User: An exposed phenylalanine sits midway along a strand of my target, a carboxypeptidase from flowering plants (Mesangiospermae), possibly just one domain. How does my minibinder meet it?

Target: MASWSWGATLLVFLCLSECGGELITKLRGQPKNVGFKQYSGYTVTDAGHGRAFFYYFVEADSTDPLSRPLTVWFNGGPGCSSFGVGAFMENGPFQVGEKGQLLRNEFSWNLESNMLYVESPIGVGFSYSNTSTDYINWNDTRTADENLIFITNWLEEFPMYKDSDLFLVGESYAGTCTVL

Starting binder: MFKFKPGTYYAFIRKRKGKDKNIYELKLFFVKSDGTEELLDSEDVKDEDLKDKLSEKFFIFIN

Computed backbone of the complex, before any changes:
């Protein structure tokens, strides 16, 4: 337990210092003159089991991002990365060009909203558990609970967005997303 | 203004202001096949109850 907590803390610090940590100064290959801030990192969902979800956060392309809503985006289905698919194939600020370069996405949702792309559940993208049985015993109820824990904990890391209008959006690739 | 895909469920949460500042407006929507939105549920929730209410109403985004 204590060793995991220190390990998770170290990973967050290393991200901040090397890849811009929670703040990304520049993605490799992105166009010049990007006026909005970008962040990535892990938010711990269960320190005892060593669980953390990876996120990519893009502030609204606005002089006042705090006046814009916060949209939390979850791609549906196992193996569907919100970072890879949602952000870079659908509605994120950049799309991958034919030569592998990043091009501005003129239909980016961050023109209107702060966008938080969450990789959920564990095993999707960079999101993980250090408890191997979690990968066997995982179910939809646990996903819903962990997504809510993620949002709660992320907002403690970014408390300036606690008062923003909030959209929680799930996209299903295999069927209709169910809300209970 | 966002345009969500048909078949999408989403939640909207807004903190009320003024006298009701400890109240959150919680709405659940479904985007129908013709692109119009159907309001499935609307509830005002105290801030201390918001987490539990979201857990009760918002089973899952993904599958």
């Amino acid at each position: 337990m204590a060793s995991w907590s220190w390990g998770a803390t170290l990973l967050v610090f290393l991200c901040l210092s090397e890849c811009g940590g929670e703040l990304i100064t520049k993605l490799r290959g992105q166009p010049k003159n990007v006026g909005f801030k970008q962040y990535s990192g892990y938010t711990v969902t269960d320190a005892g089991h060593g669980r953390a979800f990876f996120y990519y956060f893009v502030e609204a392309d606005s002089t006042d991002p705090l006046s814009r809503p916060l949209t939390v985006w979850f791609n549906g289905g196992p193996g569907c990365s919100s970072f890879g698919v949602g952000a870079f194939m659908e509605n994120g600020p950049f799309q991958v060009g034919e030569k592998g370069q990043l091009l501005r996405n003129e239909f980016s949702w961050n023109l209107e909203s702060n966008m938080l792309y969450v990789e959920s559940p564990i095993g999707v993208g960079f999101s993980y558990s250090n408890t191997s049985t979690d990968y066997i015993n995982w179910n939809d109820t646990r996903t819903a609970d962990e997504n809510l824990i993620f949002i709660t904990n992320w907002l403690e890391e970014f408390p300036m967005y606690k008062d923003s209008d909030l959209f929680l959006v799930g996209e299903s690739y295999a069927g209709t997303c169910t809300v209970l | 203004m966002f345009k969500f895909k048909p078949g999408t469920y989403y939640a909207f949460i807004r903190k009320r202001k003024g006298k009701d500042k400890n109240i959150y407006e919680l709405k659940l929507f479904f985007v129908k096949s013709d692109g119009t939105e159907e309001l499935l549920d609307s509830e005002d929730v105290k801030d201390e109850d918001l987490k539990d209410k979201l857990s009760e109403k918002f089973f899952i985004f993904i599958n």

Advisor: The structures and binding outcomes here are predictions, with no measured affinities behind them. That residue is the target's Phe167, touched by the binder's Phe4, Tyr10 and Phe12. The binder's first strand pairs with the target's Leu166 and Leu168 through backbone hydrogen bonds. Its opening loop reaches the target's Trp109, and its helix meets the target's Leu148 and Phe74. Each variant is compared with the parent, the best binder so far.

User: What does F12L do in the binder's first strand?

Advisor: Predicted affinity is lower. Phe12 lies against the target's Asp165 and Phe167, whereas leucine reaches only Phe167. A broad ring probably covers this surface better, and Phe12 stays.

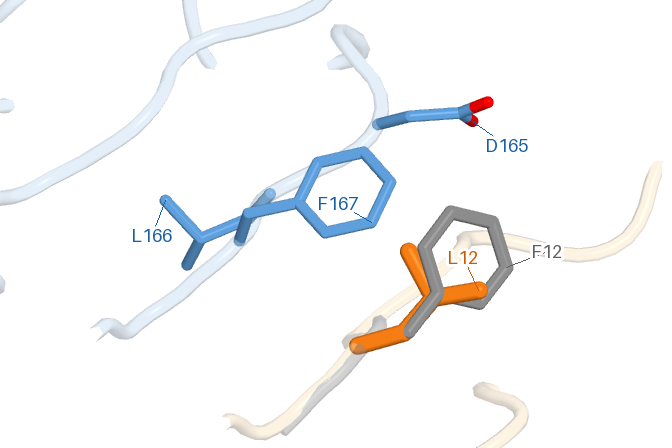
F12L beside the target's Asp165 and Phe167, with the old side chain gray, the new one orange and target residues blue. Throughout, dashed lines are the polar contacts of just the one model drawn; the description keeps to bonds found in a majority of the models.

User: And M1P, at the start of the loop?

Advisor: Predicted binding is stronger, making this the new parent. Both residues only graze the target's Glu112, so local contacts don't explain it. The binder shifts, however, bringing its Phe58 against the target's Val169 and its Phe59 against Phe74 and Asn147, which may help.

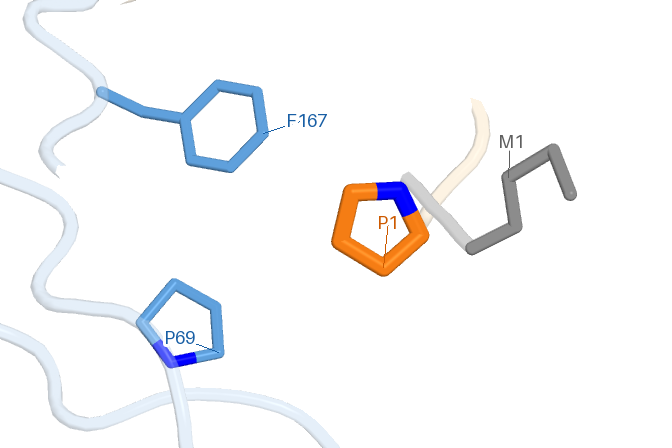
M1P near the target's Pro69 and Phe167.

User: What about R14N in the strand with F58V in the helix?

Advisor: Predicted affinity decreases sharply, so neither is kept. Asparagine loses arginine's salt bridge to the target's Asp165. Valine scarcely reaches the target's Leu168, where phenylalanine covers both Leu168 and Val169. Either loss could matter.

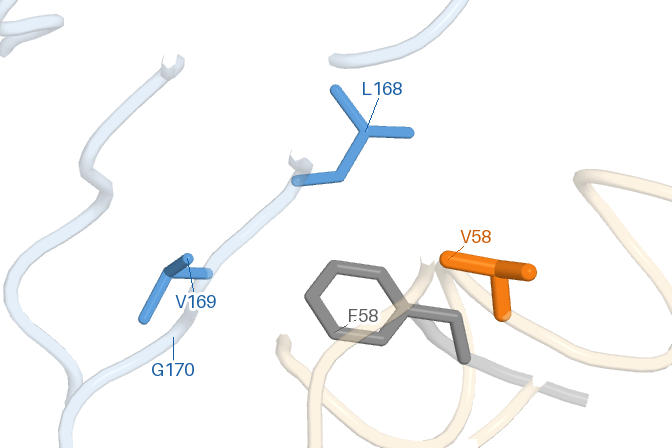
F58V by the target's Leu168, Val169 and Gly170.

User: Suppose F2P in the loop comes with F58M.

Advisor: Predicted binding is improved, and both carry forward. Pro2 keeps the target's Trp109 and Ser113 but gives up Glu112. As the binder shifts, Met58 trades the target's Leu168 and Val169 for Phe74, Ala144 and Asn147, while the binder's Phe4 gains contact with Thr71 and Phe167. Flexible methionine may fit well here, though neither mutation can be credited alone.

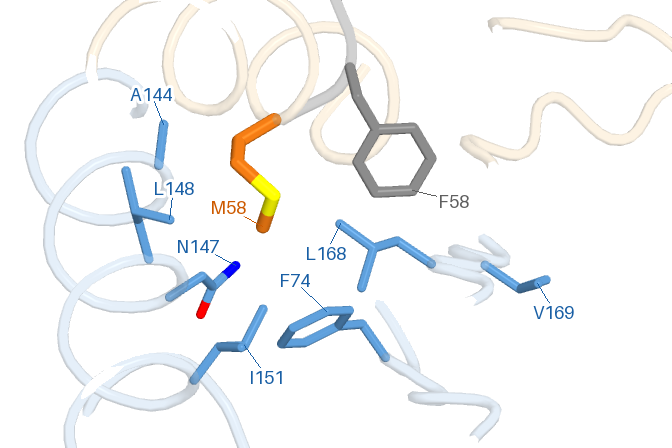
F58M among the target's Phe74, Ala144, Asn147 and Leu168.

User: How about P1D in the loop and A11W in the strand?

Advisor: Predicted binding is much weaker, and the parent stands. Pro1 now rests on the target's Phe167, which aspartate only brushes. Tryptophan keeps alanine's contacts with the target's Leu168, but the binder's Met58 loses Phe74 and Asn147. Added bulk could displace the helix, or the charge could disturb the loop.

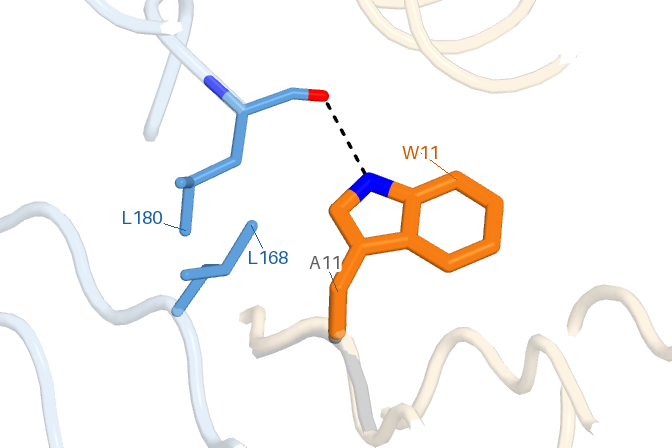
A11W near the target's Leu168 and Leu180.

User: What follows from Y9F in the strand and L54F in the helix?

Advisor: Predicted affinity decreases, so both are dropped. Position 9 has little contact either way. Phe54 keeps leucine's contact with the target's Leu148 and adds Ile151 and Leu168, while the binder's Lys5 loses its salt bridge to Glu171. Wider hydrophobic contact does not guarantee a better fit.

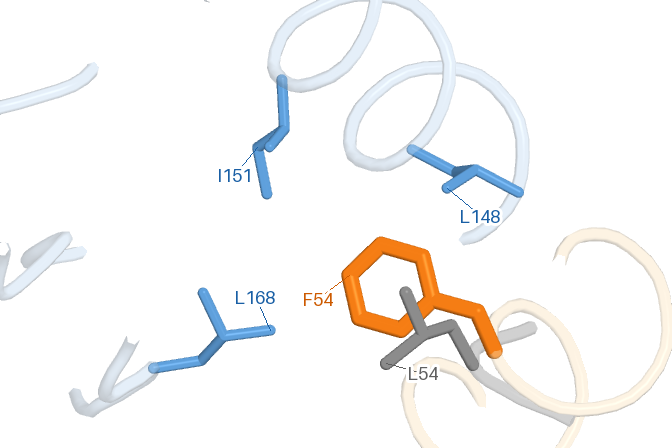
L54F beside the target's Leu148, Ile151 and Leu168.

User: And F12M with R14N, both in the strand?

Advisor: Predicted affinity is far lower, and the parent is retained. No reliable bound arrangement emerges, so the new contacts are unknown. The pair removes both the ring against the target's Phe167 and the salt bridge to Asp165, plausibly weakening neighboring anchors at once.

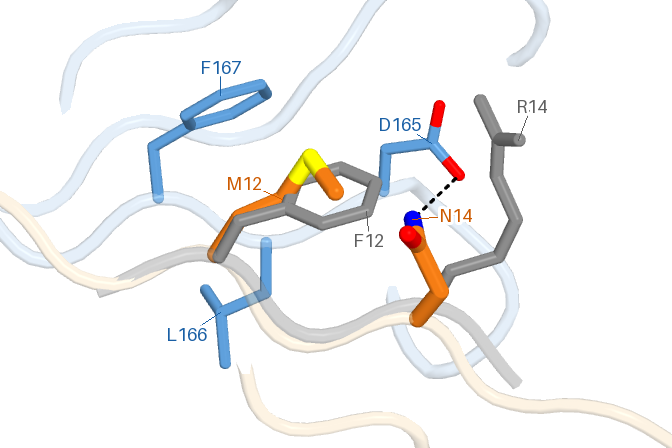
F12M and R14N by the target's Asp165, Leu166 and Phe167.

User: What does K5Y do in the loop?

Advisor: Predicted binding is essentially unchanged, and Lys5 stays. Its salt bridges to the target's Glu90 and Glu171 give way to tyrosine's contacts with Trp73 and Trp109 and a hydrogen bond to Asn91. These may compensate, or the position may contribute little.

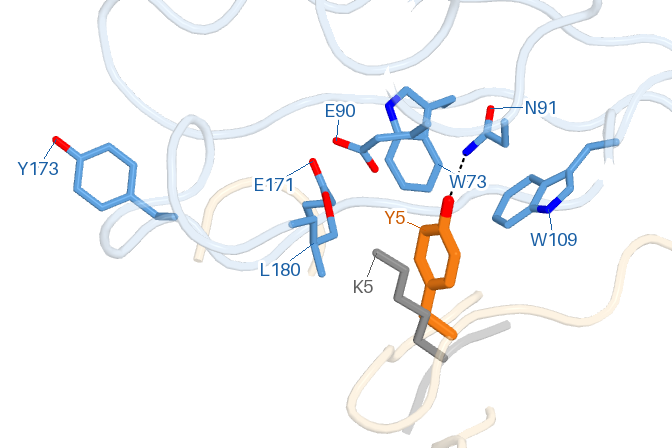
K5Y among the target's Trp73, Glu90, Asn91, Trp109 and Glu171.

User: What if P1M restores the first residue, alongside I13V in the strand?

Advisor: Predicted binding is reduced, and neither is adopted. Methionine still touches the target's Phe167. Valine keeps isoleucine's backbone bond and contact with the target's Leu166 but loses Leu168. The shorter side chain or the more flexible terminus could be responsible.

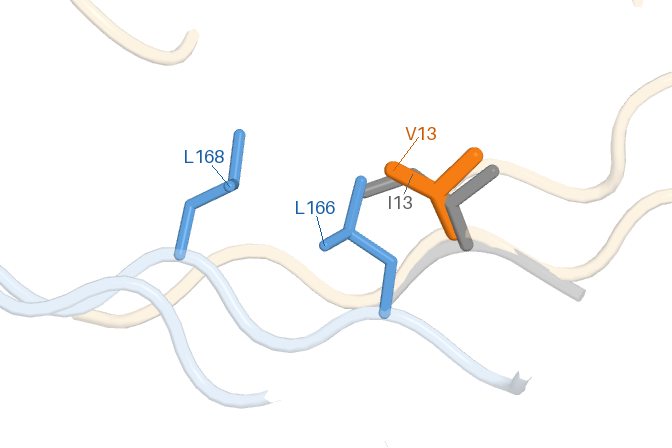
I13V beside the target's Leu166 and Leu168.

User: How does F12V fare by itself?

Advisor: Predicted affinity is lower, so Phe12 remains. Like leucine, valine touches the target's Phe167 but misses Asp165. Although valine generally suits strands, it seems too small to replace this ring.

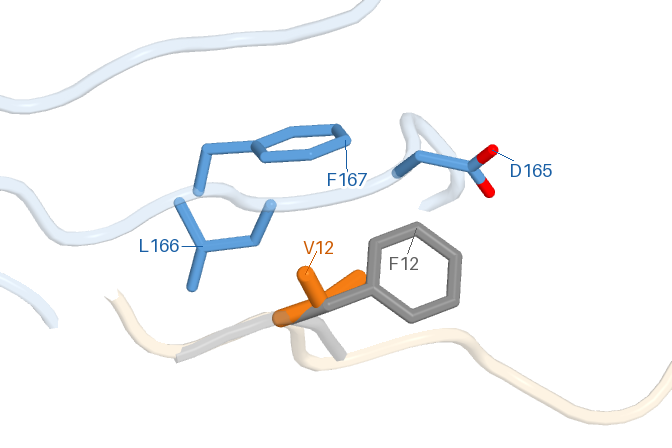
F12V by the target's Asp165 and Phe167.

User: And P2S in the loop with F61I in the helix?

Advisor: Predicted affinity is about the same, leaving the parent in place. Serine gives up proline's contacts with the target's Trp109 and Ser113. Isoleucine retains the target's Leu168 and Val169 but loses Gly170. New contacts may compensate, including the binder's Lys3 against Trp109 and a hydrogen bond from its Ser55 to the target's Asp145.

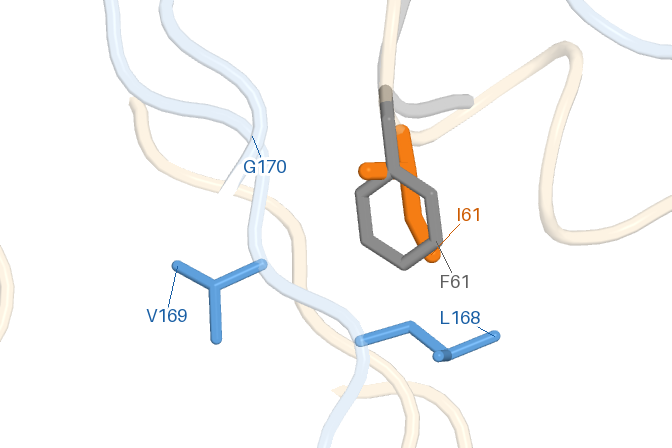
F61I near the target's Leu168, Val169 and Gly170.

User: What about P2Y alone?

Advisor: Predicted binding is far weaker, and Pro2 stays. Tyrosine keeps the target's Trp109 and Ser113, adds Glu112 and hydrogen-bonds to Thr71. Yet the binder's Pro1 and Phe4 both lose the target's Phe167, and Phe4 loses Thr71. Serine costs those contacts too, so they don't fully explain the drop; tyrosine's bulk may strain this loop.

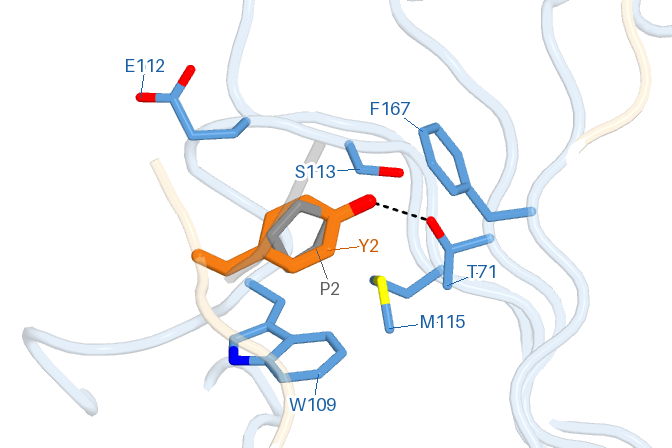
P2Y among the target's Thr71, Trp109, Glu112 and Ser113.

User: What happens with K15R in the strand and M58P in the helix?

Advisor: Predicted affinity decreases, and both are set aside. Arginine preserves the salt bridge to the target's Asp163 and also touches Lys162. Proline loses methionine's contacts with the target's Phe74, Ala144 and Asn147. Since it also tends to disrupt helices, it is the likelier cause.

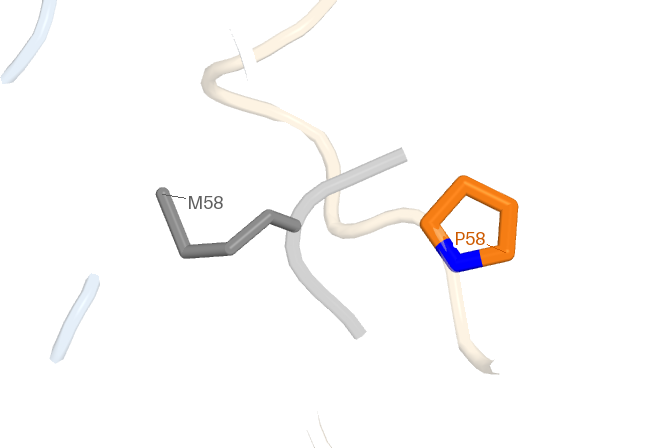
M58P, with the old binder overlaid on the new pose and no target residue near enough to draw.

User: And I13L in the strand with F61L in the helix?

Advisor: Predicted affinity increases, and this becomes the parent. Leu13 keeps the backbone bond and contact with the target's Leu166 but loses Leu168, so that loss alone is unlikely to explain the earlier valine result. Leu61 touches only the target's Leu168, releasing Val169 and Gly170, while the binder's Met58 gains Leu148. The helix may settle better, though the two mutations' effects can't be separated.

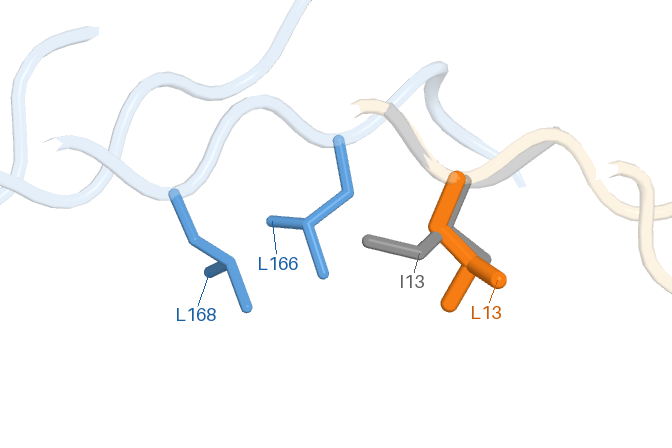
I13L beside the target's Leu166 and Leu168.

User: How about K5A in the loop and L54I in the helix?

Advisor: Predicted binding is practically unchanged, so the parent holds. Alanine loses the salt bridge to the target's Glu90, while isoleucine, like leucine, touches Leu148. Together with K5Y, this suggests that the lysine's charge is dispensable.

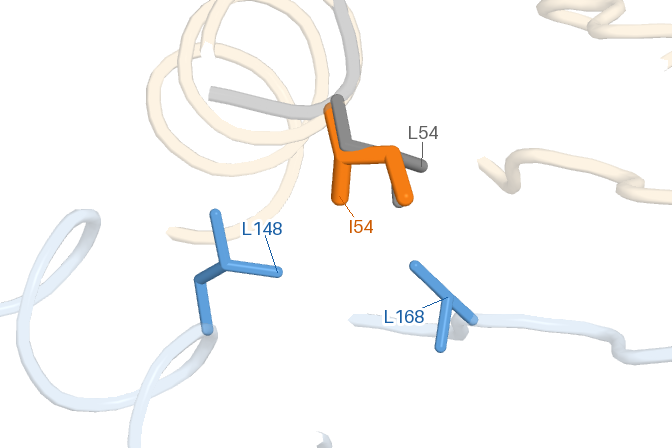
L54I near the target's Leu148 and Leu168.

User: What do S55A and L61F do in the helix?

Advisor: Predicted binding is weaker, and neither is kept. Alanine cannot make serine's hydrogen bond to the target's Asp145. Phenylalanine touches the target's Leu168 just as leucine does, but the binder's Met58 moves from Leu148 to Ile151. Either the missing bond or the larger ring could be the cause.

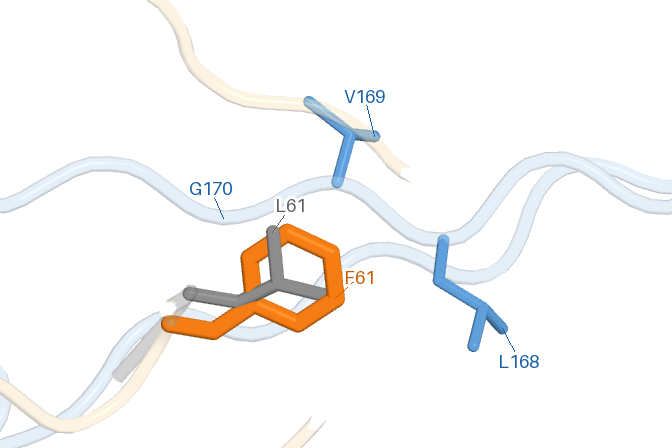
L61F by the target's Leu168, Val169 and Gly170.

User: And F12H with L13F in the strand?

Advisor: Predicted binding is reduced, so the parent stays. Histidine keeps contact with the target's Asp165 and Phe167 and adds a hydrogen bond to Asp165. Phe13 preserves leucine's interactions with the target's Leu166. These contacts don't explain the decline, though histidine's polarity or the bulk at 13 might.

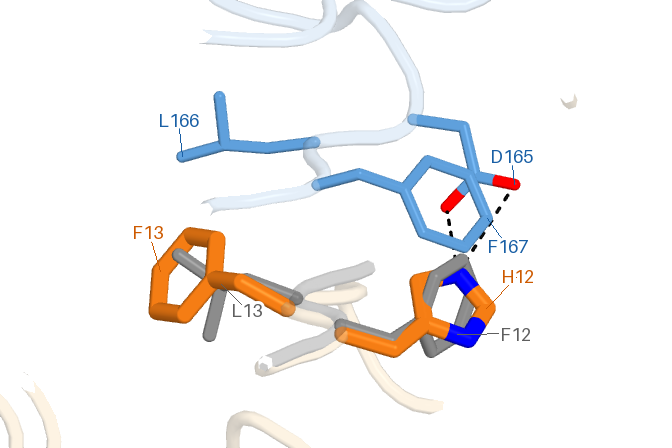
F12H and L13F beside the target's Asp165, Leu166 and Phe167.

User: What about Y10F in the strand with S55A in the helix?

Advisor: Predicted affinity holds roughly steady, and the parent is retained. Either ring at 10 lies against the target's Phe167 and Val169, so the hydroxyl seems unnecessary. Ala55 again loses the bond to the target's Asp145, which suggests that L61F is the costly mutation in their shared variant.

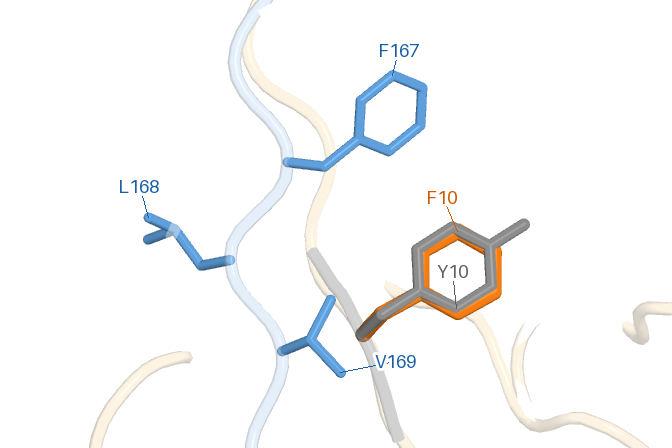
Y10F near the target's Phe167, Leu168 and Val169.

User: Which design is best overall, and what does this target want?

Advisor: The best carries M1P, F2P, I13L, F58M and F61L, and its predicted binding is much stronger than the starting binder's.

Final binder: PPKFKPGTYYAFLRKRKGKDKNIYELKLFFVKSDGTEELLDSEDVKDEDLKDKLSEKMFILIN

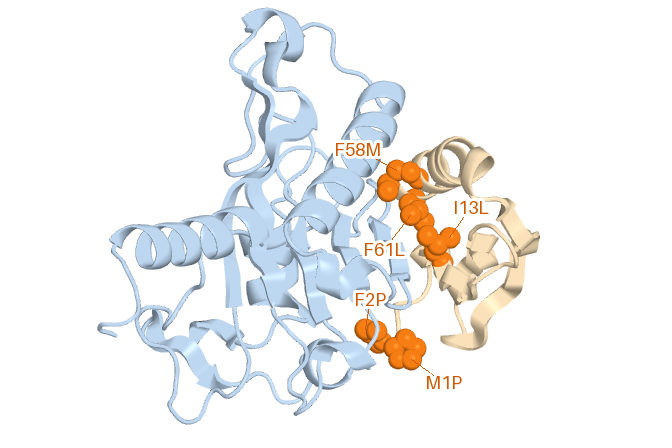
The final complex, with the target pale blue, the binder pale orange and side chains that differ from the start as orange spheres.

The predictions favor a strand whose positions 11 and 13 pair with the target's backbone at Leu168 and Leu166, with aromatic residues at 4, 10 and 12 around the target's Phe167. Phe12 has the clearest support. The binder's Arg14 and Lys15 complement the target's Asp165 and Asp163, though neither is tested alone.

In the binder's loop, the predictions favor proline at 1 and a compact residue at 2. In its helix, they favor Met58 against the target's Phe74, Ala144, Asn147 and Leu148, with medium aliphatic side chains at 54 against Leu148 and at 61 against Leu168. The binder's charge at 5 and hydroxyls at 10 and 55 appear optional.

The predictions argue against smaller aliphatic residues at 12 and tyrosine at 2. On the less certain evidence of paired mutations, they also disfavor aspartate at 1, asparagine at 14, valine or proline at 58, and large rings at 11, 13, 54 or 61.